# Fitting an antibody to the loops of an Fh15-like protein

A site made mostly of loops poses an awkward chemical problem. Small residues leave backbone exposed, and a binder that covers those polar groups must replace the hydrogen bonds they made with water. Here they lay among charged side chains and a small nonpolar helical patch, on the fatty acid-binding protein Fh15-like from Ptychodera flava.

Target sequence: MAFVGKWNFDREENMKEFLVAAGAPASAASSIGRTRGSVEYSQAGNSCTIKTVSSEGTLERTFQFGKPFEMEIPGYGKKSMVVASNEGGKLVFRGSGADKITETREVQGDTMVVTLTKPGVDIAGKCFFSIETSRRRK

Starting antibody Fv, heavy and light variable domains: VH: EVQLQQSGAELVKPGASVKLSCTSSGFTSDNFWMQWVKQRPEEGLEWIGRILPGINYIKYDPKFQGKATITVDTSSNTAYLQLNSLTSEDTALYYCTRLEFKFGGLYYYWGQGTLVTVSA VL: DIQMTQSPASLSASVGETVTITCRASGNEESAVSWFQQKQGKSPQLLVYSTDDLADGVPSRFSGSGSGTQYSLKINSLQPEDFGTYYCQHFYNSPFTFGGGTKLEIK

Computed backbone of the complex, before any changes:
């Protein structure tokens, strides 16, 4: 999978605007800070592990494609059940239940783009990450 | 209980402008969308646009760009719809709506509607 | 911009029957559809949002479903109070276009 490797936060677009538009709790701003660090992907068969390293420490999550697991929805401060899938090379996390937030990750050269969307919210929140240790192209 | 009270019916001449109001009460959420919807006789509902006052984010259906202007006065909890350069095609019932996303739900409130009649 | 093609335009059914109203998003664009009921002389009311989430207070005989470009509202065991006009709405991103409506009449 093109996501394997270590990625460092570069910038964001409209993430605060998305959270406000989506009705996120007032504590949502602190969740943005947790995405400002590094993310490392590893994959073994149908299992994927995402390791997030930030000033708050290291968090590691393992999931299987197609199987529900709990994931913290960015900005909501609560875990929700999601299903991860590979859709045309994109990594897509679809929330179940009333929130229906979708997180989509896509590799574009040396950049990984993370996009948050919600039905009825026409503002998408985006985070951009750069590959850290090896050039995938150029 | 959330209630949306709209201003009274309007009788206006072609070429004029009108400004409709919609006052919200009974709400508990500070994050909400105010929207306007048009309904002409024998025609369905048409979404005009909406505003998210918390970040002053406004969107219109392209068909209403230049025709409609949506604003909100947060101190009075009142949304406004201004319609410009009125024609007979603007004769319709206009609804305001309030949309509140909450964890575990969506709430969609409607005003009673304001009839605008454009007549020479 | 997405157009929502709603069908049928009108429908007659008896109390106790099950009816289905459909909505198709134009082109290949995916939607997330809301459904509204409007009774004569009244404001519309939300029935379903985000395709399949039932609005608070709506009877469980109503349900929504769909994906891609095809969406449906189903009413099981039709009741006399269910007559009126039903609208779908594209509810993913703006413009939030409504379908043309389905007038449901009880036989």
């Amino acid at each position: 999978m093109a996501f394997v490797g270590k990625w460092n936060f570069d910038r964001e677009e409209n993430m605060k605007e998305f959270l406000v538009a989506a009705g996120a709790p007032a504590s949502a701003a602190s969740s943005i800070g947790r995405t400002r660090g590094s993310v490392e992907y590893s994959q073994a068969g149908n299992s994927c592990t995402i390791k997030t390293v930030s000033s708050e420490g290291t968090l590691e999550r393992t999931f299987q494609f197609g199987k529900p697991f709990e994931m913290e929805i960015p900005g909501y401060g609560k875990k929700s059940m999601v299903v991860a899938s590979n859709e045309g090379g994109k990594l897509v996390f679809r929330g179940s239940g009333a929130d229906k937030i979708t997180e989509t990750r896509e590799v574009q050269g040396d950049t990984m783009v993370v996009t948050l969307t919600k039905p009825g919210v026409d503002i998408a929140g985006k985070c951009f990450f750069s590959i850290e240790t090896s050039r995938r192209r150029k | 209980e959330v209630q949306l009270q709209q201003s009274g019916a309007e009788l206006v001449k072609p070429g004029a402008s009108v400004k409709l109001s919609c006052t919200s009460s009974g709400f508990t959420s500070d994050n909400f969308w105010m929207q306007w919807v048009k309904q002409r006789p024998e025609e369905g509902l048409e979404w005009i646009g909406r505003i998210l006052p918390g970040i002053n984010y406004i969107k219109y259906d392209p068909k209403f760009q230049g025709k409609a202007t949506i604003t909100v006065d947060t101190s009075s909890n009142t949304a406004y719809l201004q319609l410009n350069s009125l024609t007979s095609e603007d004769t319709a019932l206009y609804y305001c709506t309030r949309l509140e996303f909450k964890f575990g739900g969506l709430y969609y409130y409607w005003g009673q509607g304001t009839l605008v009649t454009v007549s020479a | 911009d997405i157009q929502m093609t709603q069908s049928p335009a009108s429908l007659s059914a008896s109390v106790g029957e099950t009816v289905t109203i459909t909505c198709r998003a134009s082109g290949n664009e995916e939607s997330a559809v809301s459904w509204f009921q409007q009774k004569q002389g009244k404001s519309p009311q939300l029935l379903v949002y985000s395709t399949d989430d039932l609005a608070d207070g709506v009877p469980s005989r109503f349900s929504g479903s769909g994906s891609g470009t095809q969406y449906s509202l189903k009413i099981n065991s039709l009741q006399p109070e269910d007559f009126g006009t039903y609208y779908c709405q594209h509810f993913y991103n703006s413009p939030f276009t409504f379908g043309g409506g389905t007038k449901l009449e009880i036989k």

Residues are numbered sequentially along each chain, not by an antibody scheme. All structures and binding outcomes were computed, and none was checked by experiment.

## Mutant 1

The swaps were light D53->H and F96->E. D53, in CDR-L2, had formed a salt bridge with target K100, while F96, in CDR-L3, had rested against target G120.

This variant was predicted to lose much of its affinity. It could not be placed reliably on the target. Putting a carboxylate against a glycine, with no countercharge there, may have been costly, though the swaps were not separated.

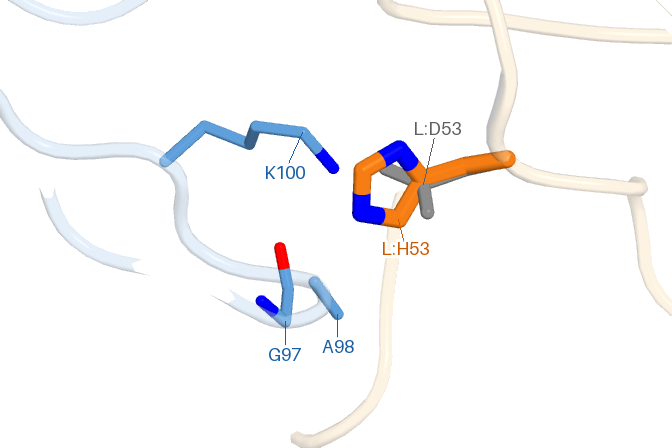
Light D53->H, overlaid on the earlier pose near target G97, A98 and K100, with the old side chain gray, the new one orange and target residues blue. Each close-up shows one of several predicted models, with close polar atoms joined by dashes; the text goes by what most predictions agree on, which may be fewer bonds.

## Mutant 2

Heavy F101->Q and F103->N came with light N93->D. In CDR-H3, F101 had lain against target A22, K118, G120 and V121, and F103 against Y76, K78 and D99. Light N93 had grazed target D122.

The binder's modelled hold was much weaker. Q101 hydrogen-bonded to target K118 and the A21 backbone, N103 had no lasting partner, and D93 sat against target D122. The new hydrogen bonds probably could not repay the lost nonpolar packing, and the neighboring acids may have repelled each other.

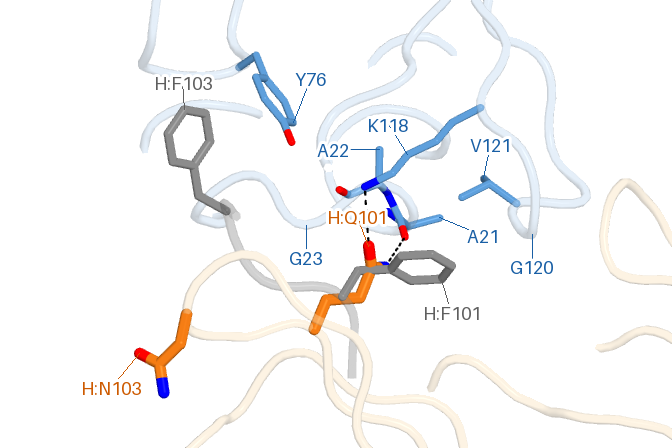
Heavy F101->Q and F103->N near target A21, A22, Y76 and K118.

## Mutant 3

Heavy R50->L joined light F91->L and Y92->M. R50, in CDR-H2, had bonded to the target G120 backbone and paired with D122. Both light residues had made backbone hydrogen bonds to target G120, with F91 also leaning on G120 and Y92 on P119.

I read the prediction as a large loss for binding. No dependable pose emerged. Leucine cannot supply arginine's charge or side-chain hydrogen bonds, and the light swaps may have unsettled the same target loop from another side.

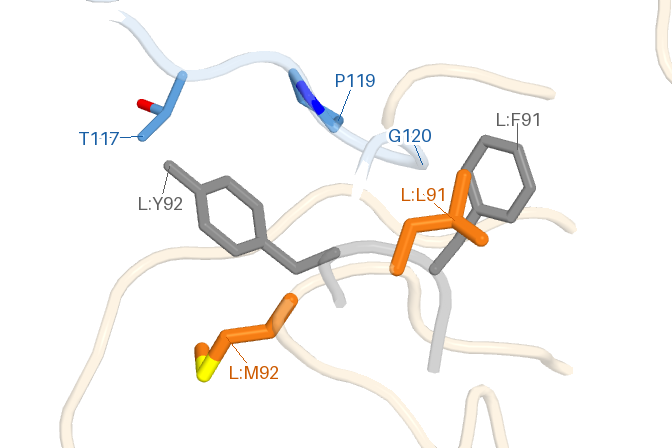
Light F91->L and Y92->M, overlaid on the earlier pose near target T117, P119 and G120.

## Mutant 4

Light F91->T and Y92->F revisited the CDR-L3 pair that had held target P119 and G120.

Predicted affinity was sharply reduced. The pose was again uncertain, even with heavy R50 intact. Since Y92->F removed only a hydroxyl, losing the ring at 91 seemed the likelier cause.

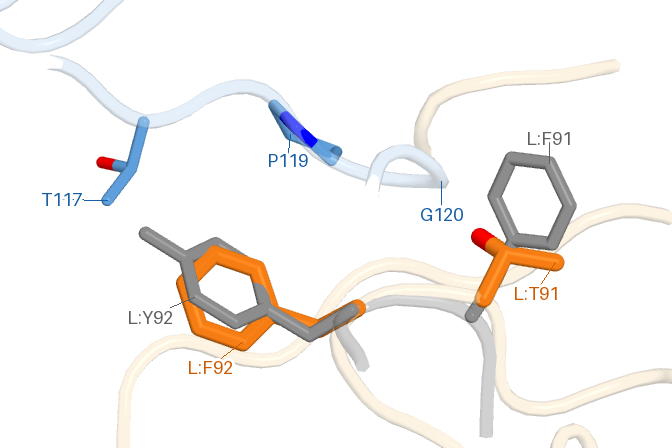
Light F91->T and Y92->F near target T117, P119 and G120.

## Mutant 5

Heavy I55->K and Y57->F both fell in CDR-H2. I55 had touched target E17, and Y57 had covered target D122 and I123.

Computed binding roughly matched the best design so far, which remained the starting antibody. F57 kept the same partners, suggesting that the hydroxyl was dispensable. K55 only brushed target E17, so nearby opposite charges did not guarantee a salt bridge.

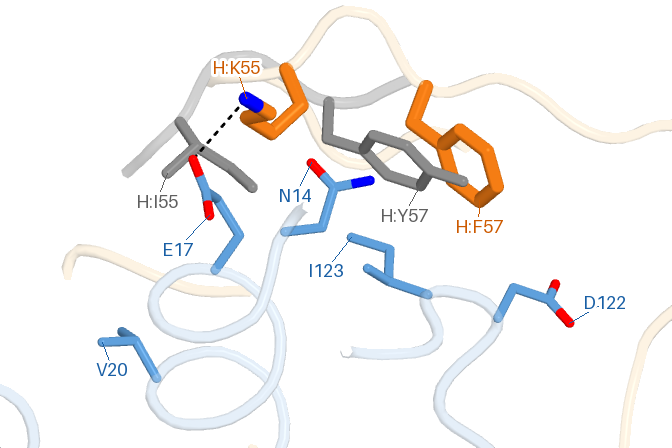
Heavy I55->K and Y57->F near target E17, D122 and I123.

## Mutant 6

The swaps were heavy Y57->R, F101->V and F103->L. These rings had contacted, respectively, target D122 and I123, the patch between A22 and V121, and the area around Y76.

The variant was predicted to keep about the same affinity, and was not carried forward. R57 lay against target I123 and hydrogen-bonded to the D122 backbone. V101 retained only target A22, while L103 met G23 and Y76. Nonpolar replacements may have preserved enough packing, or R57 may have offset a loss.

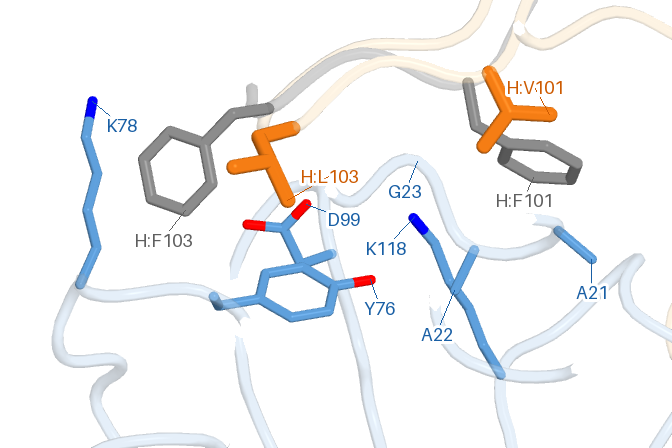
Heavy F101->V and F103->L near target A22, G23 and Y76.

## Mutant 7

Heavy R50->N, L52->W and I55->H reworked CDR-H2. R50 had engaged target G120 and D122, L52 had sat on the helical V20 and A21, and I55 had touched E17.

The predicted hold was far weaker, and the model settled on no trustworthy pose. Asparagine lacks arginine's reach and charge, and tryptophan may have crowded the helix.

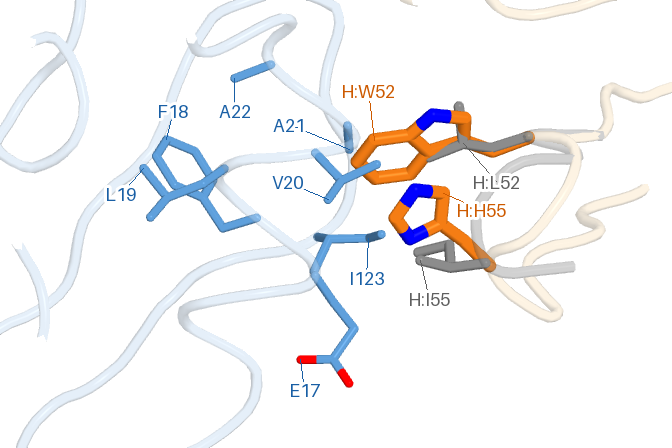
Heavy L52->W and I55->H, overlaid on the earlier pose near target E17, V20 and A21.

## Mutant 8

Heavy P53->I and F103->P came with light D53->Q. Heavy P53 had made no regular target contact, F103 had met target Y76, K78 and D99, and light D53 had paired with target K100.

As I read the model, this was a gain for binding, and all three swaps were carried forward. Heavy I53 stayed clear of the target, and P103 rested on target Y76. Light Q53 settled against target G97 and A98, hydrogen-bonding to the A98 backbone. An amide suits exposed backbone, and proline may have stiffened CDR-H3, but neither swap was tested alone.

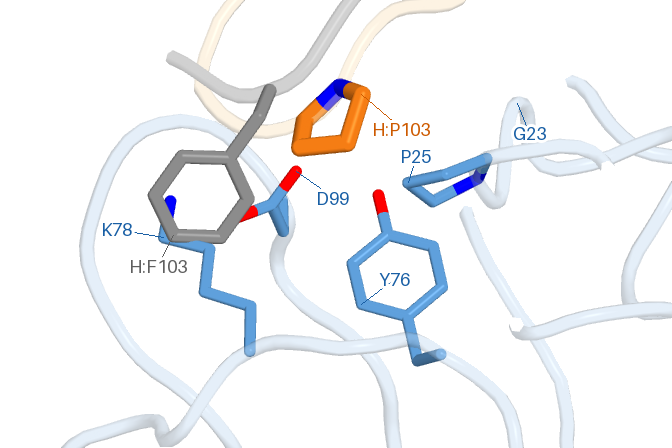
Heavy F103->P near target P25, Y76 and K78.

## Mutant 9

Heavy G105->S was paired with light E30->D. G105 had skimmed target A98 and D99. In the best design so far, E30 in CDR-L1 had formed a salt bridge with target R94.

Predicted affinity improved, and both swaps were kept. S105 still only skimmed its neighbors, and D30 preserved the salt bridge. Both residues have less conformational freedom to lose on binding, but the contacts themselves did not explain the gain.

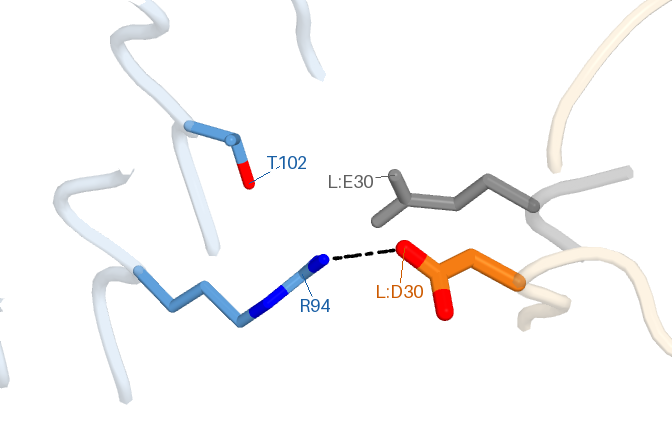
Light E30->D near target R94 and T102.

## Mutant 10

Heavy N31->F and F101->M joined light D30->Y. N31, in CDR-H1, had touched target V20. F101 had spanned target A22, K118, G120 and V121, and D30 had paired with R94.

Modelled binding paralleled the best design so far, which stayed in place. F31 reached target A26 as well as V20, and flexible M101 kept phenylalanine's partners, but Y30 lost contact. Extra helix packing may have balanced the missing salt bridge.

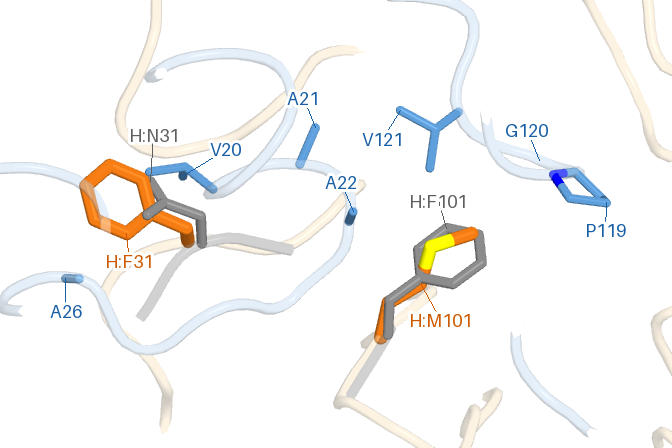
Heavy N31->F and F101->M near target V20, A22, A26 and V121.

## Mutant 11

The swaps were heavy Y57->A, F101->W and G104->I. Y57 had covered target D122 and I123 and bonded to the D122 backbone. F101 had occupied the patch beside target A22, and the G104 backbone had hydrogen-bonded to target D99.

This variant was predicted to lose a great deal of affinity. A57 fell out of contact, W101 no longer met target G120, and I104 only grazed K78 and A98, without the bond to D99. A branched residue may not have accommodated glycine's backbone shape, though any of the swaps could have contributed.

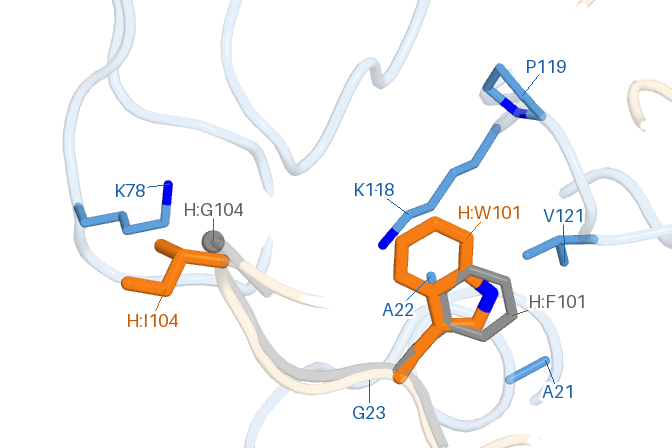
Heavy F101->W and G104->I near target A22, K78, K118 and V121.

## Mutant 12

Heavy W33->Y and L106->E came with light Y92->K. By now W33 only brushed target A21 and D122, and L106 had no consistent partner. Y92 had rested on target P119 and hydrogen-bonded to T117 and, through its backbone, G120.

The binder's predicted hold was stronger, and all three swaps were adopted. Y33 hydrogen-bonded to the target A21 backbone, while E106 stayed out of contact. K92 kept only the backbone bond to target G120. Light F91 lost its own such bond, but light S50 and N93 gained bonds to the target G97 and V121 backbones. Better backbone pairing overall may have outweighed the lost ring.

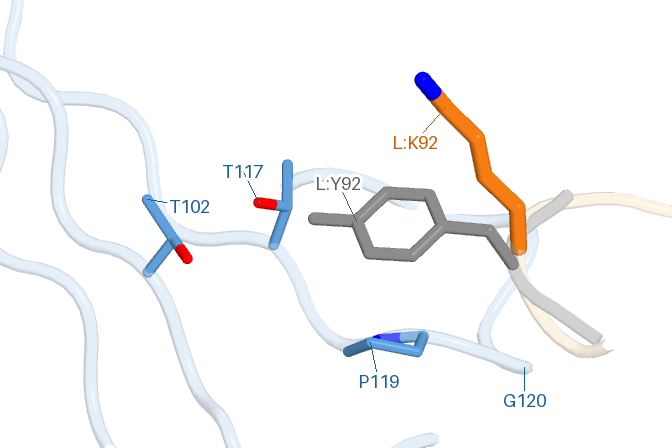
Light Y92->K near target T117, P119 and G120.

## Mutant 13

Heavy I55->Y accompanied light F96->N. I55 had been lightly touching target V20 and I123, and F96 had sat against target G120.

To my eye, the prediction marked a severe loss for binding. The antibody took a different pose, with Y55 against target M81, S96 and G97, bonded to the M81 backbone, and N96 out of contact. As in mutant 1, a polar residue at light 96 may have left target G120 poorly supported.

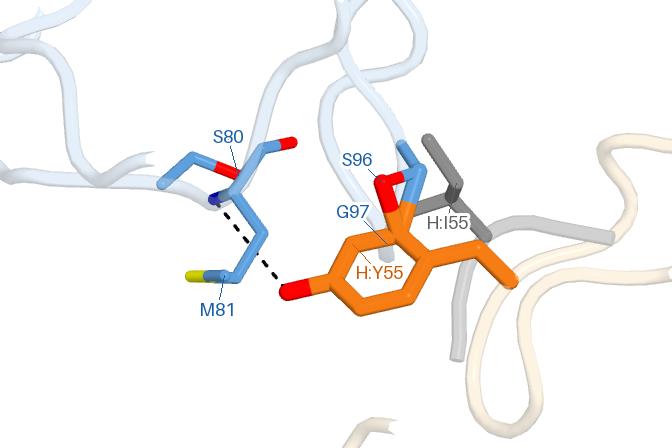
Heavy I55->Y near target M81, S96 and G97, with the old binder overlaid on the new pose.

## Mutant 14

Heavy Y57->N and F101->L joined light Y49->D. Y57 had leaned on target I123, F101 on the patch beside A22, and the framework residue Y49 on A98.

Computed affinity was greatly reduced. N57 and D49 lost contact, and L101 touched its surroundings only loosely. Light D30 lost its salt bridge to target R94, and light S50 its bonds to the G97 and A98 backbones. Since valine had been tolerated at 101 in mutant 6, the combined loss of packing was a likelier cause than a smaller residue there alone.

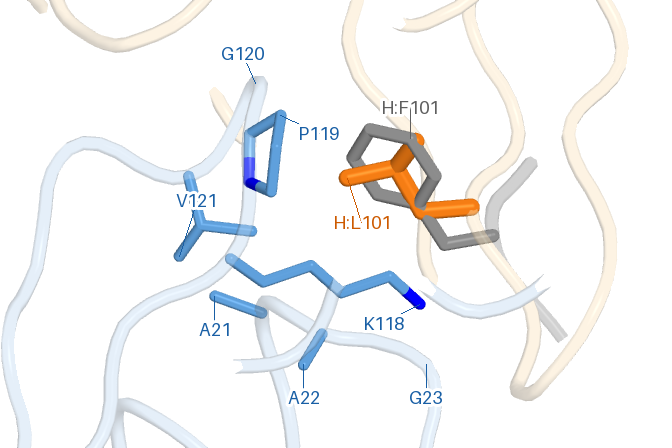
Heavy F101->L near target A22, K118, G120 and V121.

## Mutant 15

Heavy S105->P came with light F91->H and S94->Q. S105 had skimmed target A98 and D99, F91 had covered P119 and G120, and S94 had hydrogen-bonded to D122 through both backbone and side chain.

Predicted binding fell far short of the best design so far, with no reliable pose. Histidine's polar ring may have been a poor substitute, glutamine may have overshot target D122, or proline may have distorted CDR-H3.

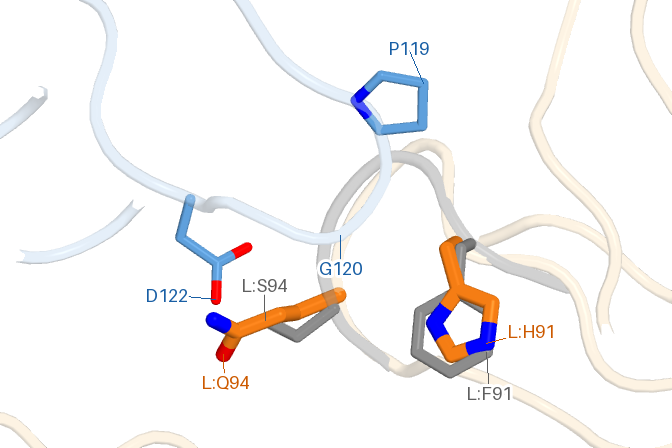
Light F91->H and S94->Q, overlaid on the earlier pose near target P119, G120 and D122.

## What this target wants from a binder

Mutant 12 was the best design overall, with a confidently modelled interface and far better predicted binding than the start. It carried heavy W33->Y, P53->I, F103->P, G105->S and L106->E, plus light E30->D, D53->Q and Y92->K.

Final sequence: VH: EVQLQQSGAELVKPGASVKLSCTSSGFTSDNFYMQWVKQRPEEGLEWIGRILIGINYIKYDPKFQGKATITVDTSSNTAYLQLNSLTSEDTALYYCTRLEFKPGSEYYYWGQGTLVTVSA VL: DIQMTQSPASLSASVGETVTITCRASGNEDSAVSWFQQKQGKSPQLLVYSTDQLADGVPSRFSGSGSGTQYSLKINSLQPEDFGTYYCQHFKNSPFTFGGGTKLEIK

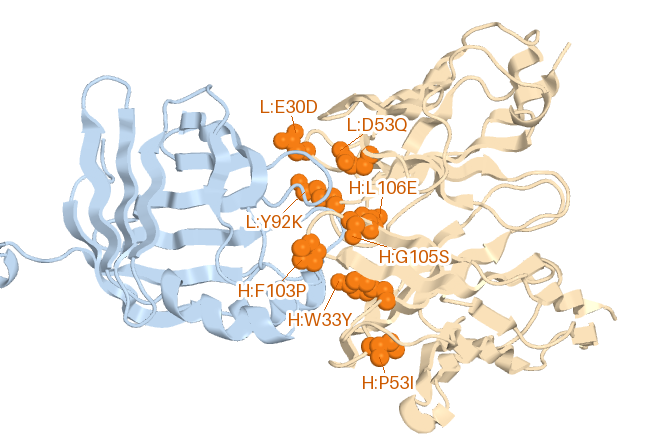
The whole final complex, with the target pale blue, the binder pale orange and the changed side chains as orange spheres.

The predictions favored a close grip on the target loop from K118 to I123. Heavy R50 supplied a long cation for D122 and a donor for the G120 backbone. Light F91 and F96 supplied nonpolar rings, and small, polar light S94 bonded to D122. Light 92 accepted lysine, with its backbone bond intact. Heavy 57 suited a large side chain reaching target I123, whether tyrosine, phenylalanine or arginine.

Toward the target helix, they favored nonpolar packing from heavy L52 and F101, with methionine or valine tolerated at 101, and a hydrogen bond from heavy Y33. Near target Y76 and the G97 to K100 loop, the preferred set was heavy P103 and G104 with light Y49, S50 and Q53. Acidic light D30 and D52 met target R94 and K100.

They disfavored mutants that replaced heavy R50 or light F91, made light 96 polar, shortened heavy 57, or put amides at heavy 101 and 103. Every swap came with others, so these preferences describe combinations more securely than single residues.